# Mutating a helical minibinder against the toxin RelE

The target is the bacterial addiction module toxin RelE: MIDMDFKIVYYKDNSGELPVEEFLIRLRRTNNPLAGQAFKGIEKLRNRAYHREPLSKYLEPGLWELRIQAGNNILRVIYTFVKGQVIILLHVFAKKQQKTPVGELEIARKRLRELKEREKL

The starting binder has 75 residues: DFDEELKELSYEELADLFESFVDDVEELEENFERYLKENKKPDKEDVELFINGFISRFDVLKRIRKQMIKVKKAQ

Folding the sequences together gives this model.
């Protein structure tokens, strides 16, 4: 039995770019251990058992955060659930502070709004 | 297993982790306050997600505190 309930999709912007995937590919070259942990954590999101603390945390309606840590390096991936058991990875950033900076959350909000507008069209 | 990972941490490391999760609680509190200001008719399911978010964060804090007490007792 496959224990993966969810499909992982990378956010694609209006120009066709995939900023989260591009960040992770670049990270593979510059910090391979952290990139490895990021891909492992993203793969875990396919299983609903990981949609909770300490790997995941709820932020606000429509937005969740995946915690990635390798030593002193911390990444956060903001994601959303959409119909059909799909998770869209909206934004990724390096966390230098304990709290998610307001600007990073706003990027994710903007991308979520853009996705909802596309689905209307 | 998160509880097993806590056993590998020093008291100082546990205290730092505890403060990190206190910050996570404060972040959710700020998000909830903003949600209530922006939504005069809050959605029951959204509120339940906020409540469950607080509960799970407090559960992590309790587990960290429990380990901190164990480490202090062994000194």
């Amino acid at each position: 039995m496959i224990d993966m309930d969810f499909k992982i999709v990378y956010y694609k912007d209006n120009s066709g770019e995939l900023p989260v995937e591009e960040f992770l590919i670049r990270l593979r070259r510059t910090n391979n251990p952290l990139a490895g942990q990021a891909f492992k954590g993203i793969e875990k999101l396919r299983n609903r058992a990981y949609h909770r603390e300490p790997l995941s945390k709820y932020l606000e309606p429509g937005l969740w955060e995946l915690r990635i840590q390798a030593g002193n390096n911390i990444l956060r991936v903001i994601y959303t659930f959409v119909k059909g058991q799909v998770i869209i990875l909206l934004h990724v950033f390096a966390k230098k502070q304990q709290k998610t900076p307001v600007g990073e959350l706003e990027i994710a909000r903007k991308r979520l709004r853009e996705l909802k507008e596309r689905e209307k069209l | 297993d998160f509880d097993e990972e806590l056993k590998e941490l020093s008291y100082e490391e546990l205290a730092d982790l505890f403060e990190s999760f206190v910050d996570d609680v404060e972040e959710l509190e700020e998000n909830f306050e903003r949600y209530l200001k922006e939504n005069k008719k809050p959605d029951k399911e959204d509120v339940e997600l906020f409540i469950n978010g607080f509960i799970s964060r407090f559960d992590v804090l309790k587990r960290i505190r429990k380990q901190m007490i164990k480490v202090k007792k062994a000194q």

The site centres on a RelE strand carrying Lys57, Tyr58, Leu59 and Glu60, flanked by the loop residues Glu53, Pro54 and Pro61. RelE also contributes the strand residue Arg67 and a loop bearing Gln98, Lys99 and Thr100. The binder meets this surface mainly with its second and third helices.

Structures and effects on binding alike come from a prediction model, and none is measured. Each mutant is made from and compared with the current lead, initially the starting binder.

1. Glu30 to Arg, in helix 2, makes predicted affinity much lower. Glu30 forms a salt bridge with RelE Lys99, and the mutant cannot be placed confidently on the target. Putting a positive charge beside that lysine probably turns attraction into repulsion.

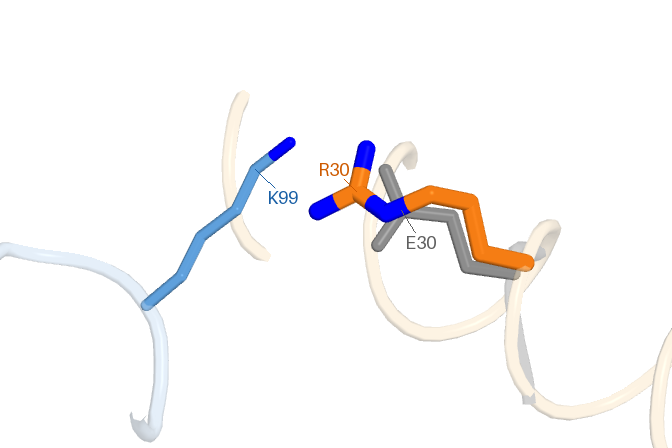
Glu30 to Arg, overlaid on the lead's pose near RelE Lys99, with the old side chain gray, the new one orange and target residues blue. Each close-up shows one of several predicted models, with close polar atoms joined by dashes; only those that persist from model to model count as bonds in the text.

2. Ser20 to Glu, in helix 2, is predicted to be strongly deleterious. The small serine rests against RelE Gln98, and with glutamate the model finds no reliable arrangement. That modest contact does not readily explain so large a loss.

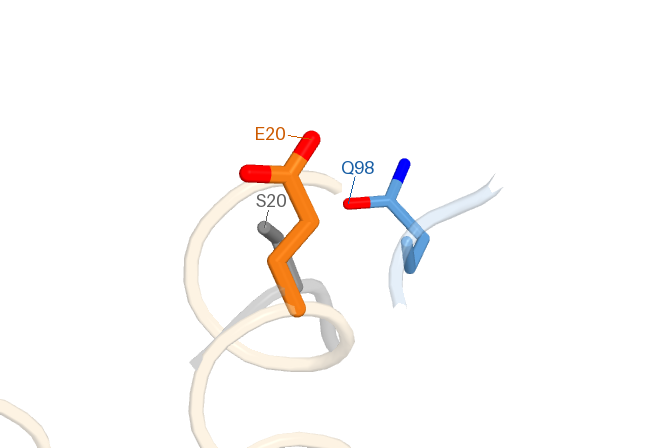
Ser20 to Glu, overlaid on the lead's pose near RelE Gln98.

3. With Glu27 to Val, in helix 2, the modelled interaction gets much weaker. Glu27 pairs with RelE Lys57 and hydrogen-bonds to both the backbone and side chain of RelE Thr100. Valine's side chain can do none of this, which may be why the mutant's placement is uncertain.

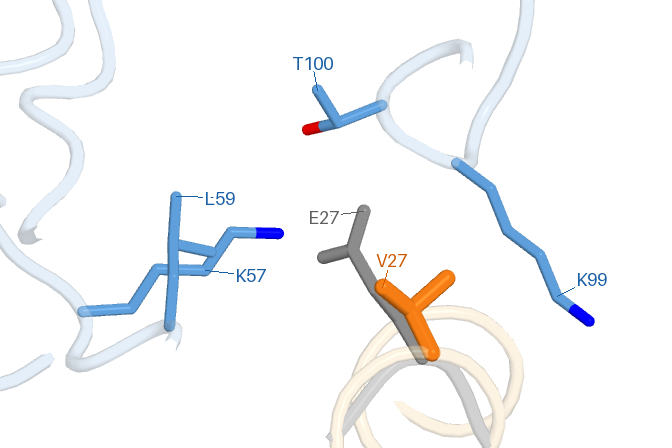
Glu27 to Val, overlaid near RelE Lys57 and Thr100.

4. Leu28 to His, in helix 2, sharply lowers predicted affinity. Leucine lies against RelE Tyr58, and the mutant yields no trustworthy complex. A polar imidazole is probably a poor substitute in this hydrophobic contact.

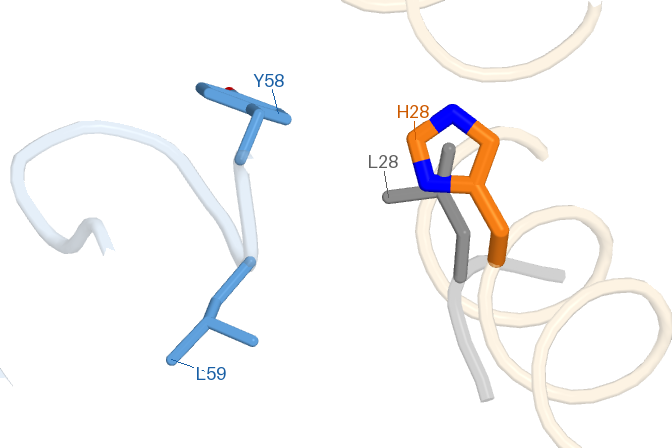
Leu28 to His beside RelE Tyr58 and Leu59.

5. Asp24 to Leu, in helix 2, greatly weakens the modelled interaction. Aspartate forms salt bridges with RelE Lys57 and Arg67, although it also sits near the target's acidic Glu53. Leucine leaves the docking uncertain, suggesting that the bridges outweigh any repulsion.

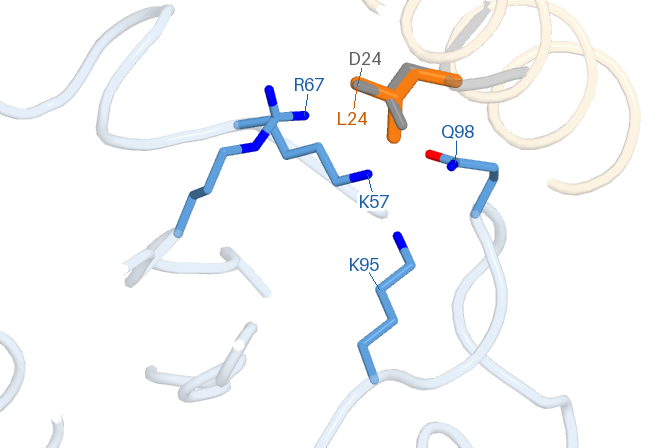
Asp24 to Leu, overlaid near RelE Lys57 and Arg67.

6. Arg57 to Leu, in helix 3, is predicted to be neutral. The binder's arginine makes a salt bridge to RelE Glu53, touches RelE Lys57 and hydrogen-bonds to the backbone of RelE Tyr58. Leucine keeps only a packing contact with Glu53, so those polar bonds seem to bring little net benefit. The current lead stays.

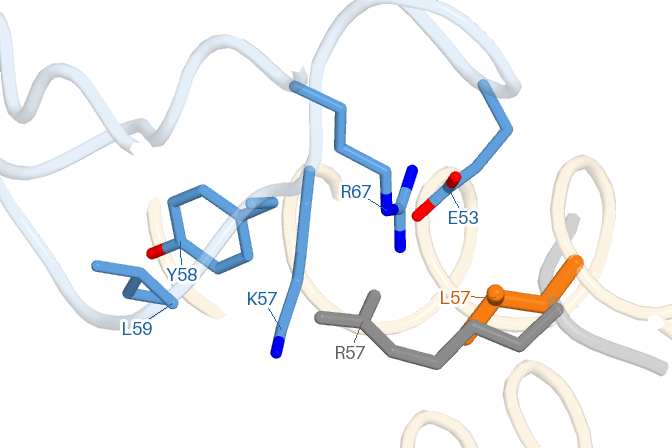
Arg57 to Leu beside RelE Glu53, Lys57 and Tyr58.

7. Asp24 to Trp gives far lower predicted affinity, with no dependable binding mode. Like leucine, tryptophan cannot pair with RelE Lys57 and Arg67. Its bulk may hurt too, but the missing negative charge would account for both results.

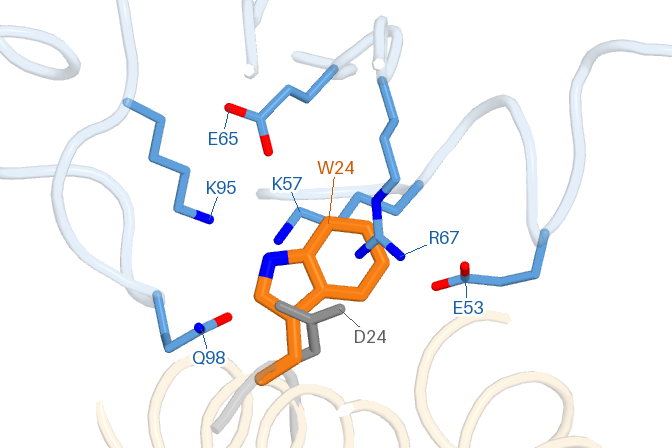
Asp24 to Trp, overlaid near RelE Lys57 and Arg67.

8. Glu27 to Thr is predicted to be highly deleterious, and the complex is again poorly defined. Threonine can hydrogen-bond, but it is short and uncharged. Together with the valine result, this suggests that linking RelE Lys57 and Thr100 takes glutamate's reach, its charge or both.

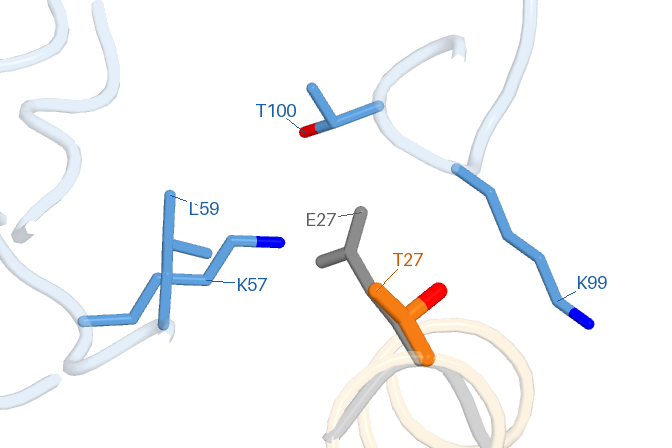
Glu27 to Thr, overlaid near RelE Lys57 and Thr100.

9. With Leu49 to Gln, in helix 3, the modelled interaction gets stronger. Both side chains lie against RelE Tyr58, so the contacts do not explain the gain, though an amide may suit the tyrosine's polar edge. This mutant becomes the current lead.

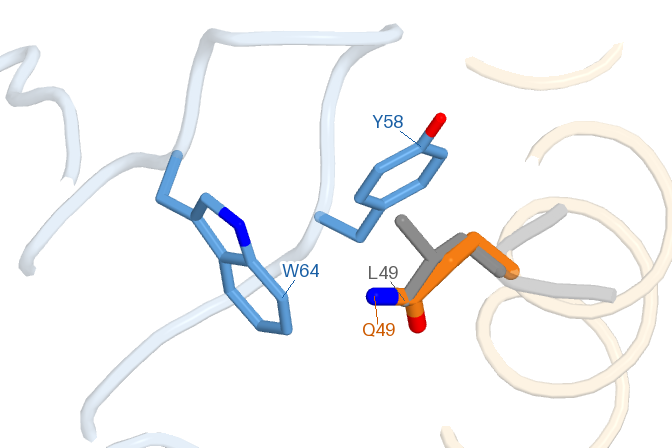
Leu49 to Gln beside RelE Tyr58 and Trp64.

10. Tyr35 to Glu, in helix 2, makes predicted affinity much lower and leaves the binder's position unresolved. The tyrosine sits against RelE Pro61. Aromatic rings pack well with proline, and a flexible, charged glutamate probably cannot replace that surface.

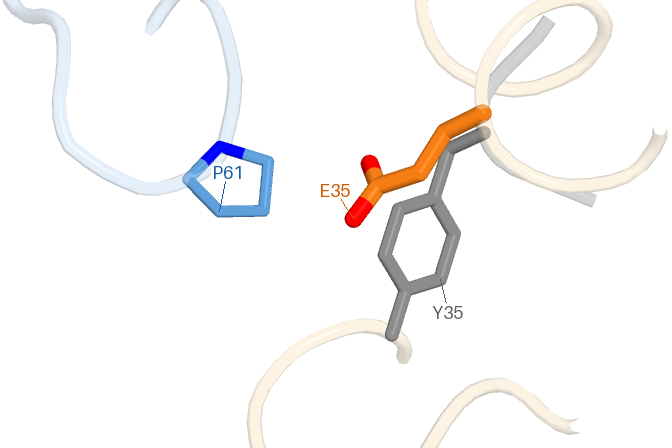
Tyr35 to Glu, overlaid near RelE Pro61.

11. Asn31 to Tyr, Arg34 to Ala and Gln49 to Tyr together are predicted to be strongly deleterious. In the current lead's helix 2, Asn31 hydrogen-bonds to the backbone of RelE Leu59 and Arg34 pairs with RelE Glu60, while Gln49 meets RelE Tyr58 from helix 3. The mutant has no reliable placement, and the loss cannot be assigned to any one mutation.

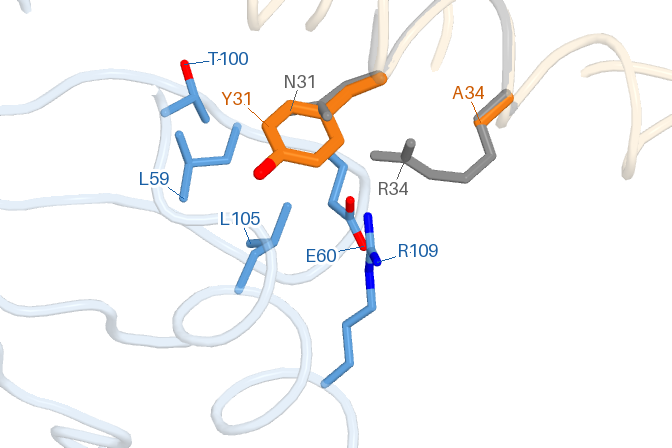
Asn31 to Tyr and Arg34 to Ala, overlaid near RelE Leu59, Glu60 and Arg109.

12. Ser20 to Glu, now alongside Gln49, raises predicted affinity. In this background serine has no consistent target contact, whereas glutamate forms salt bridges with RelE Arg67 and Arg76, a plausible source of the gain. The same mutation fares badly in mutant 2, and the contacts do not show why position 49 should make the difference. The current lead now carries Glu20 and Gln49.

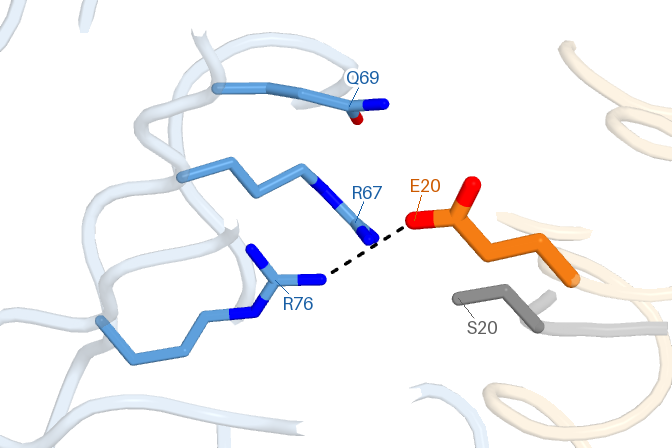
Ser20 to Glu beside RelE Arg67 and Arg76.

13. Combining Glu20 to Tyr, Glu27 to Lys and Leu28 to Phe makes the modelled interaction far weaker, with no convincing complex. The mutant gives up the acid facing RelE Arg67 and Arg76, reverses the charge facing RelE Lys57, and enlarges the side chain against RelE Tyr58. Earlier results make position 27 a suspect, but any of the three could contribute.

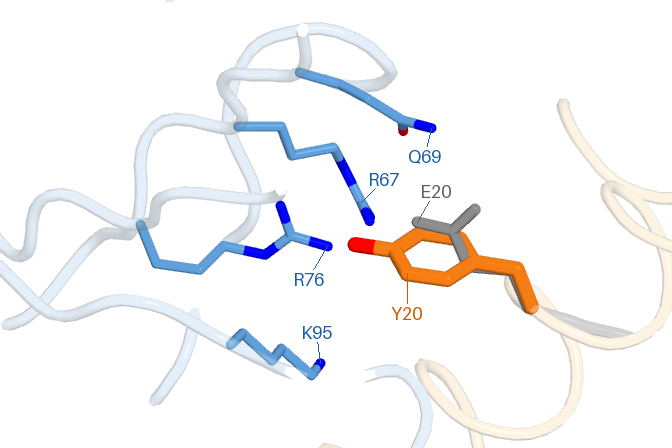
Glu20 to Tyr, overlaid near RelE Arg67 and Arg76.

14. Asp46 to Pro, in helix 3, lowers predicted affinity. Either residue touches RelE Pro61, so the contacts offer no explanation. Proline has a constrained backbone and no amide hydrogen, and may alter the local shape of the helix.

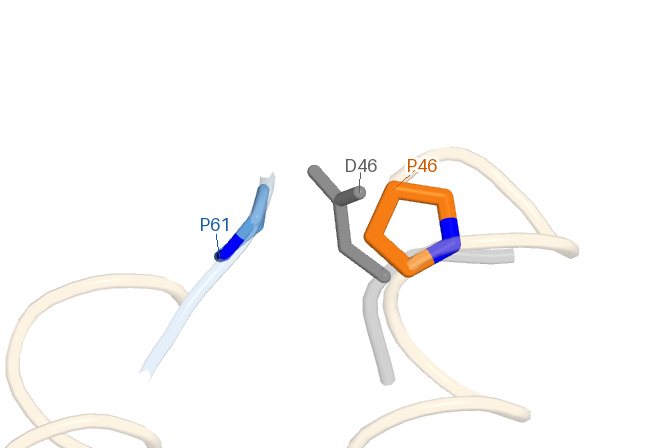
Asp46 to Pro beside RelE Pro61.

15. Asp43 to Ser, Ser56 to Gly and Arg57 to Leu together are predicted to be beneficial. Binder position 43, in a loop, has no lasting target contact before or after. In helix 3, Gly56 only grazes RelE Glu53 where serine rested against it, and Leu57 trades arginine's polar bonds for simple packing with that glutamate. Elsewhere, binder Val60 gains contact with RelE Pro54, and Glu20 meets RelE Gln98 but loses its bridge to RelE Arg67. Leu57 alone is neutral in the earlier background of mutant 6, and no single mutation can take the credit. All three enter the current lead.

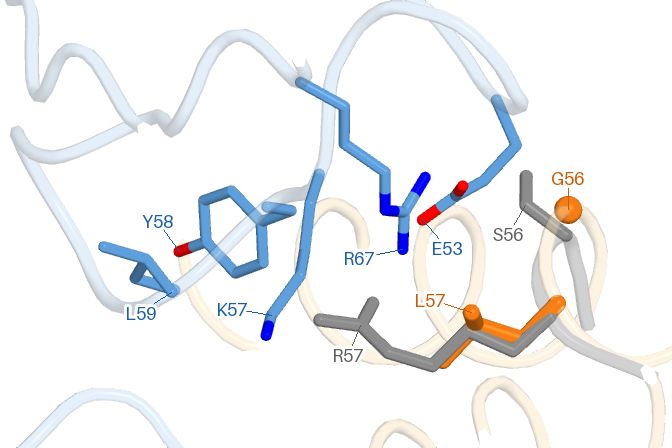
Arg57 to Leu and Ser56 to Gly beside RelE Glu53, Lys57 and Tyr58.

16. With Gln49 to Trp, predicted affinity is much lower. In the current lead, glutamine both touches and hydrogen-bonds to RelE Tyr58. Tryptophan spreads across RelE Tyr58, Leu59, Glu60, Pro61 and Trp64 but lacks that bond. In helix 2, Glu20 and Asp24 gain hydrogen bonds to RelE Gln98, while Asp23 loses contact with it and Glu27 loses a hydrogen bond to RelE Thor100. The broader contact apparently fails to make up for the disturbed polar bonds.

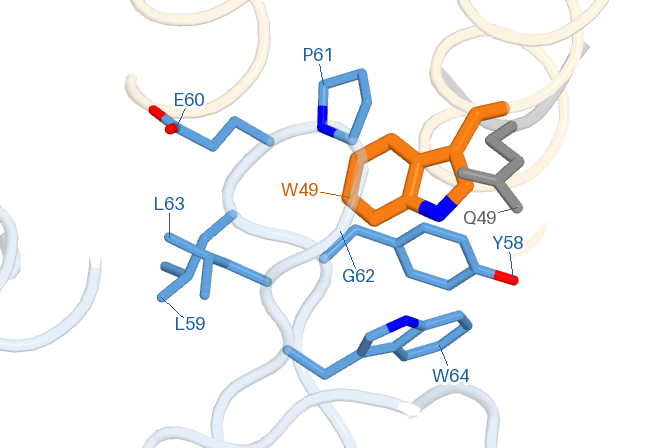
Gln49 to Trp beside RelE Tyr58, Pro61 and Trp64.

17. Phe21 to Asn, in helix 2, greatly weakens the modelled interaction. The phenyl ring lies against RelE Arg67, whereas asparagine hydrogen-bonds to it. Binder Leu28 gains contact with RelE Leu59, but Glu20 loses RelE Gln98, and Glu27 and Glu30 both lose RelE Lys99. The ring may help hold helix 2 where it can reach that target loop.

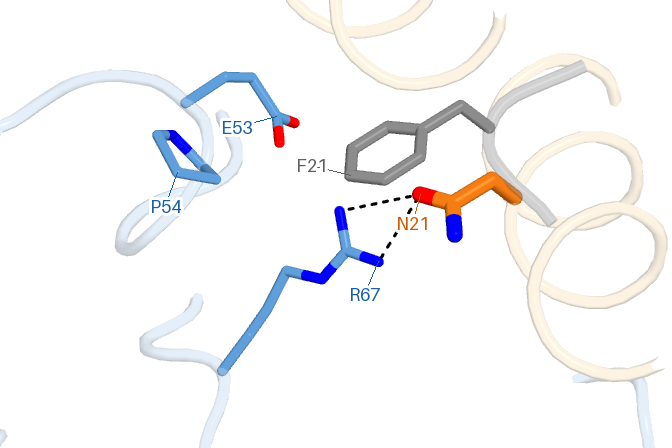
Phe21 to Asn beside RelE Glu53, Pro54 and Arg67.

18. Arg34 to Ala leaves predicted affinity about the same. Arginine pairs with RelE Glu60 but also lies near RelE Arg109, so attraction and repulsion may roughly cancel. Alanine makes no regular contact, and binder Glu20 and Asp23 lose touch with RelE Gln98. This hints that the loss in mutant 11 involves its tyrosines, although the background differs. The current lead keeps Arg34.

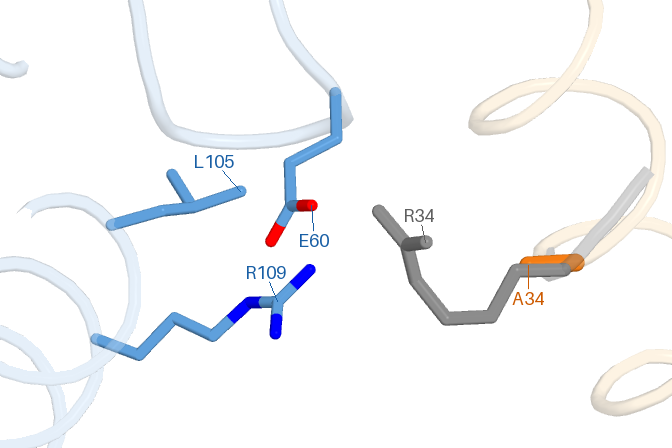
Arg34 to Ala beside RelE Glu60, Leu105 and Arg109.

The best design overall is mutant 15, which carries Ser20 to Glu, Asp43 to Ser, Leu49 to Gln, Ser56 to Gly and Arg57 to Leu. Its interface is confidently modelled, and its predicted affinity is far higher than that of the starting binder.

Its sequence is: DFDEELKELSYEELADLFEEFVDDVEELEENFERYLKENKKPSKEDVEQFINGFIGLFDVLKRIRKQMIKVKKAQ

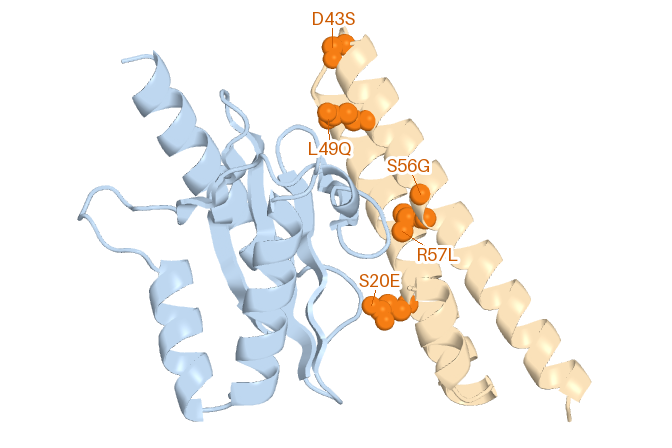
The final complex, with RelE pale blue, the binder pale orange and side chains that differ from the start as orange spheres.

Against this site, the predictions favor an acidic face on binder helix 2. Asp24 meets RelE Lys57 and Arg67, Glu27 links RelE Lys57 and Thr100, and Glu30 pairs with RelE Lys99. Glu20, which reaches RelE Arg76, is favored once Gln49 is present. Alongside these charges, the predictions favor hydrophobic or aromatic side chains: Phe21 against RelE Arg67, Leu28 against RelE Tyr58 and Tyr35 against RelE Pro61. At binder position 49 they prefer glutamine's polar amide to leucine or tryptophan, while positions 34 and 57 tolerate losing arginine.

The changes predicted to be worth avoiding are removing or reversing the charges at binder positions 24, 27 and 30, placing asparagine, histidine or glutamate at the packing positions 21, 28 and 35 respectively, adding a bulky ring at 49, and putting proline at 46.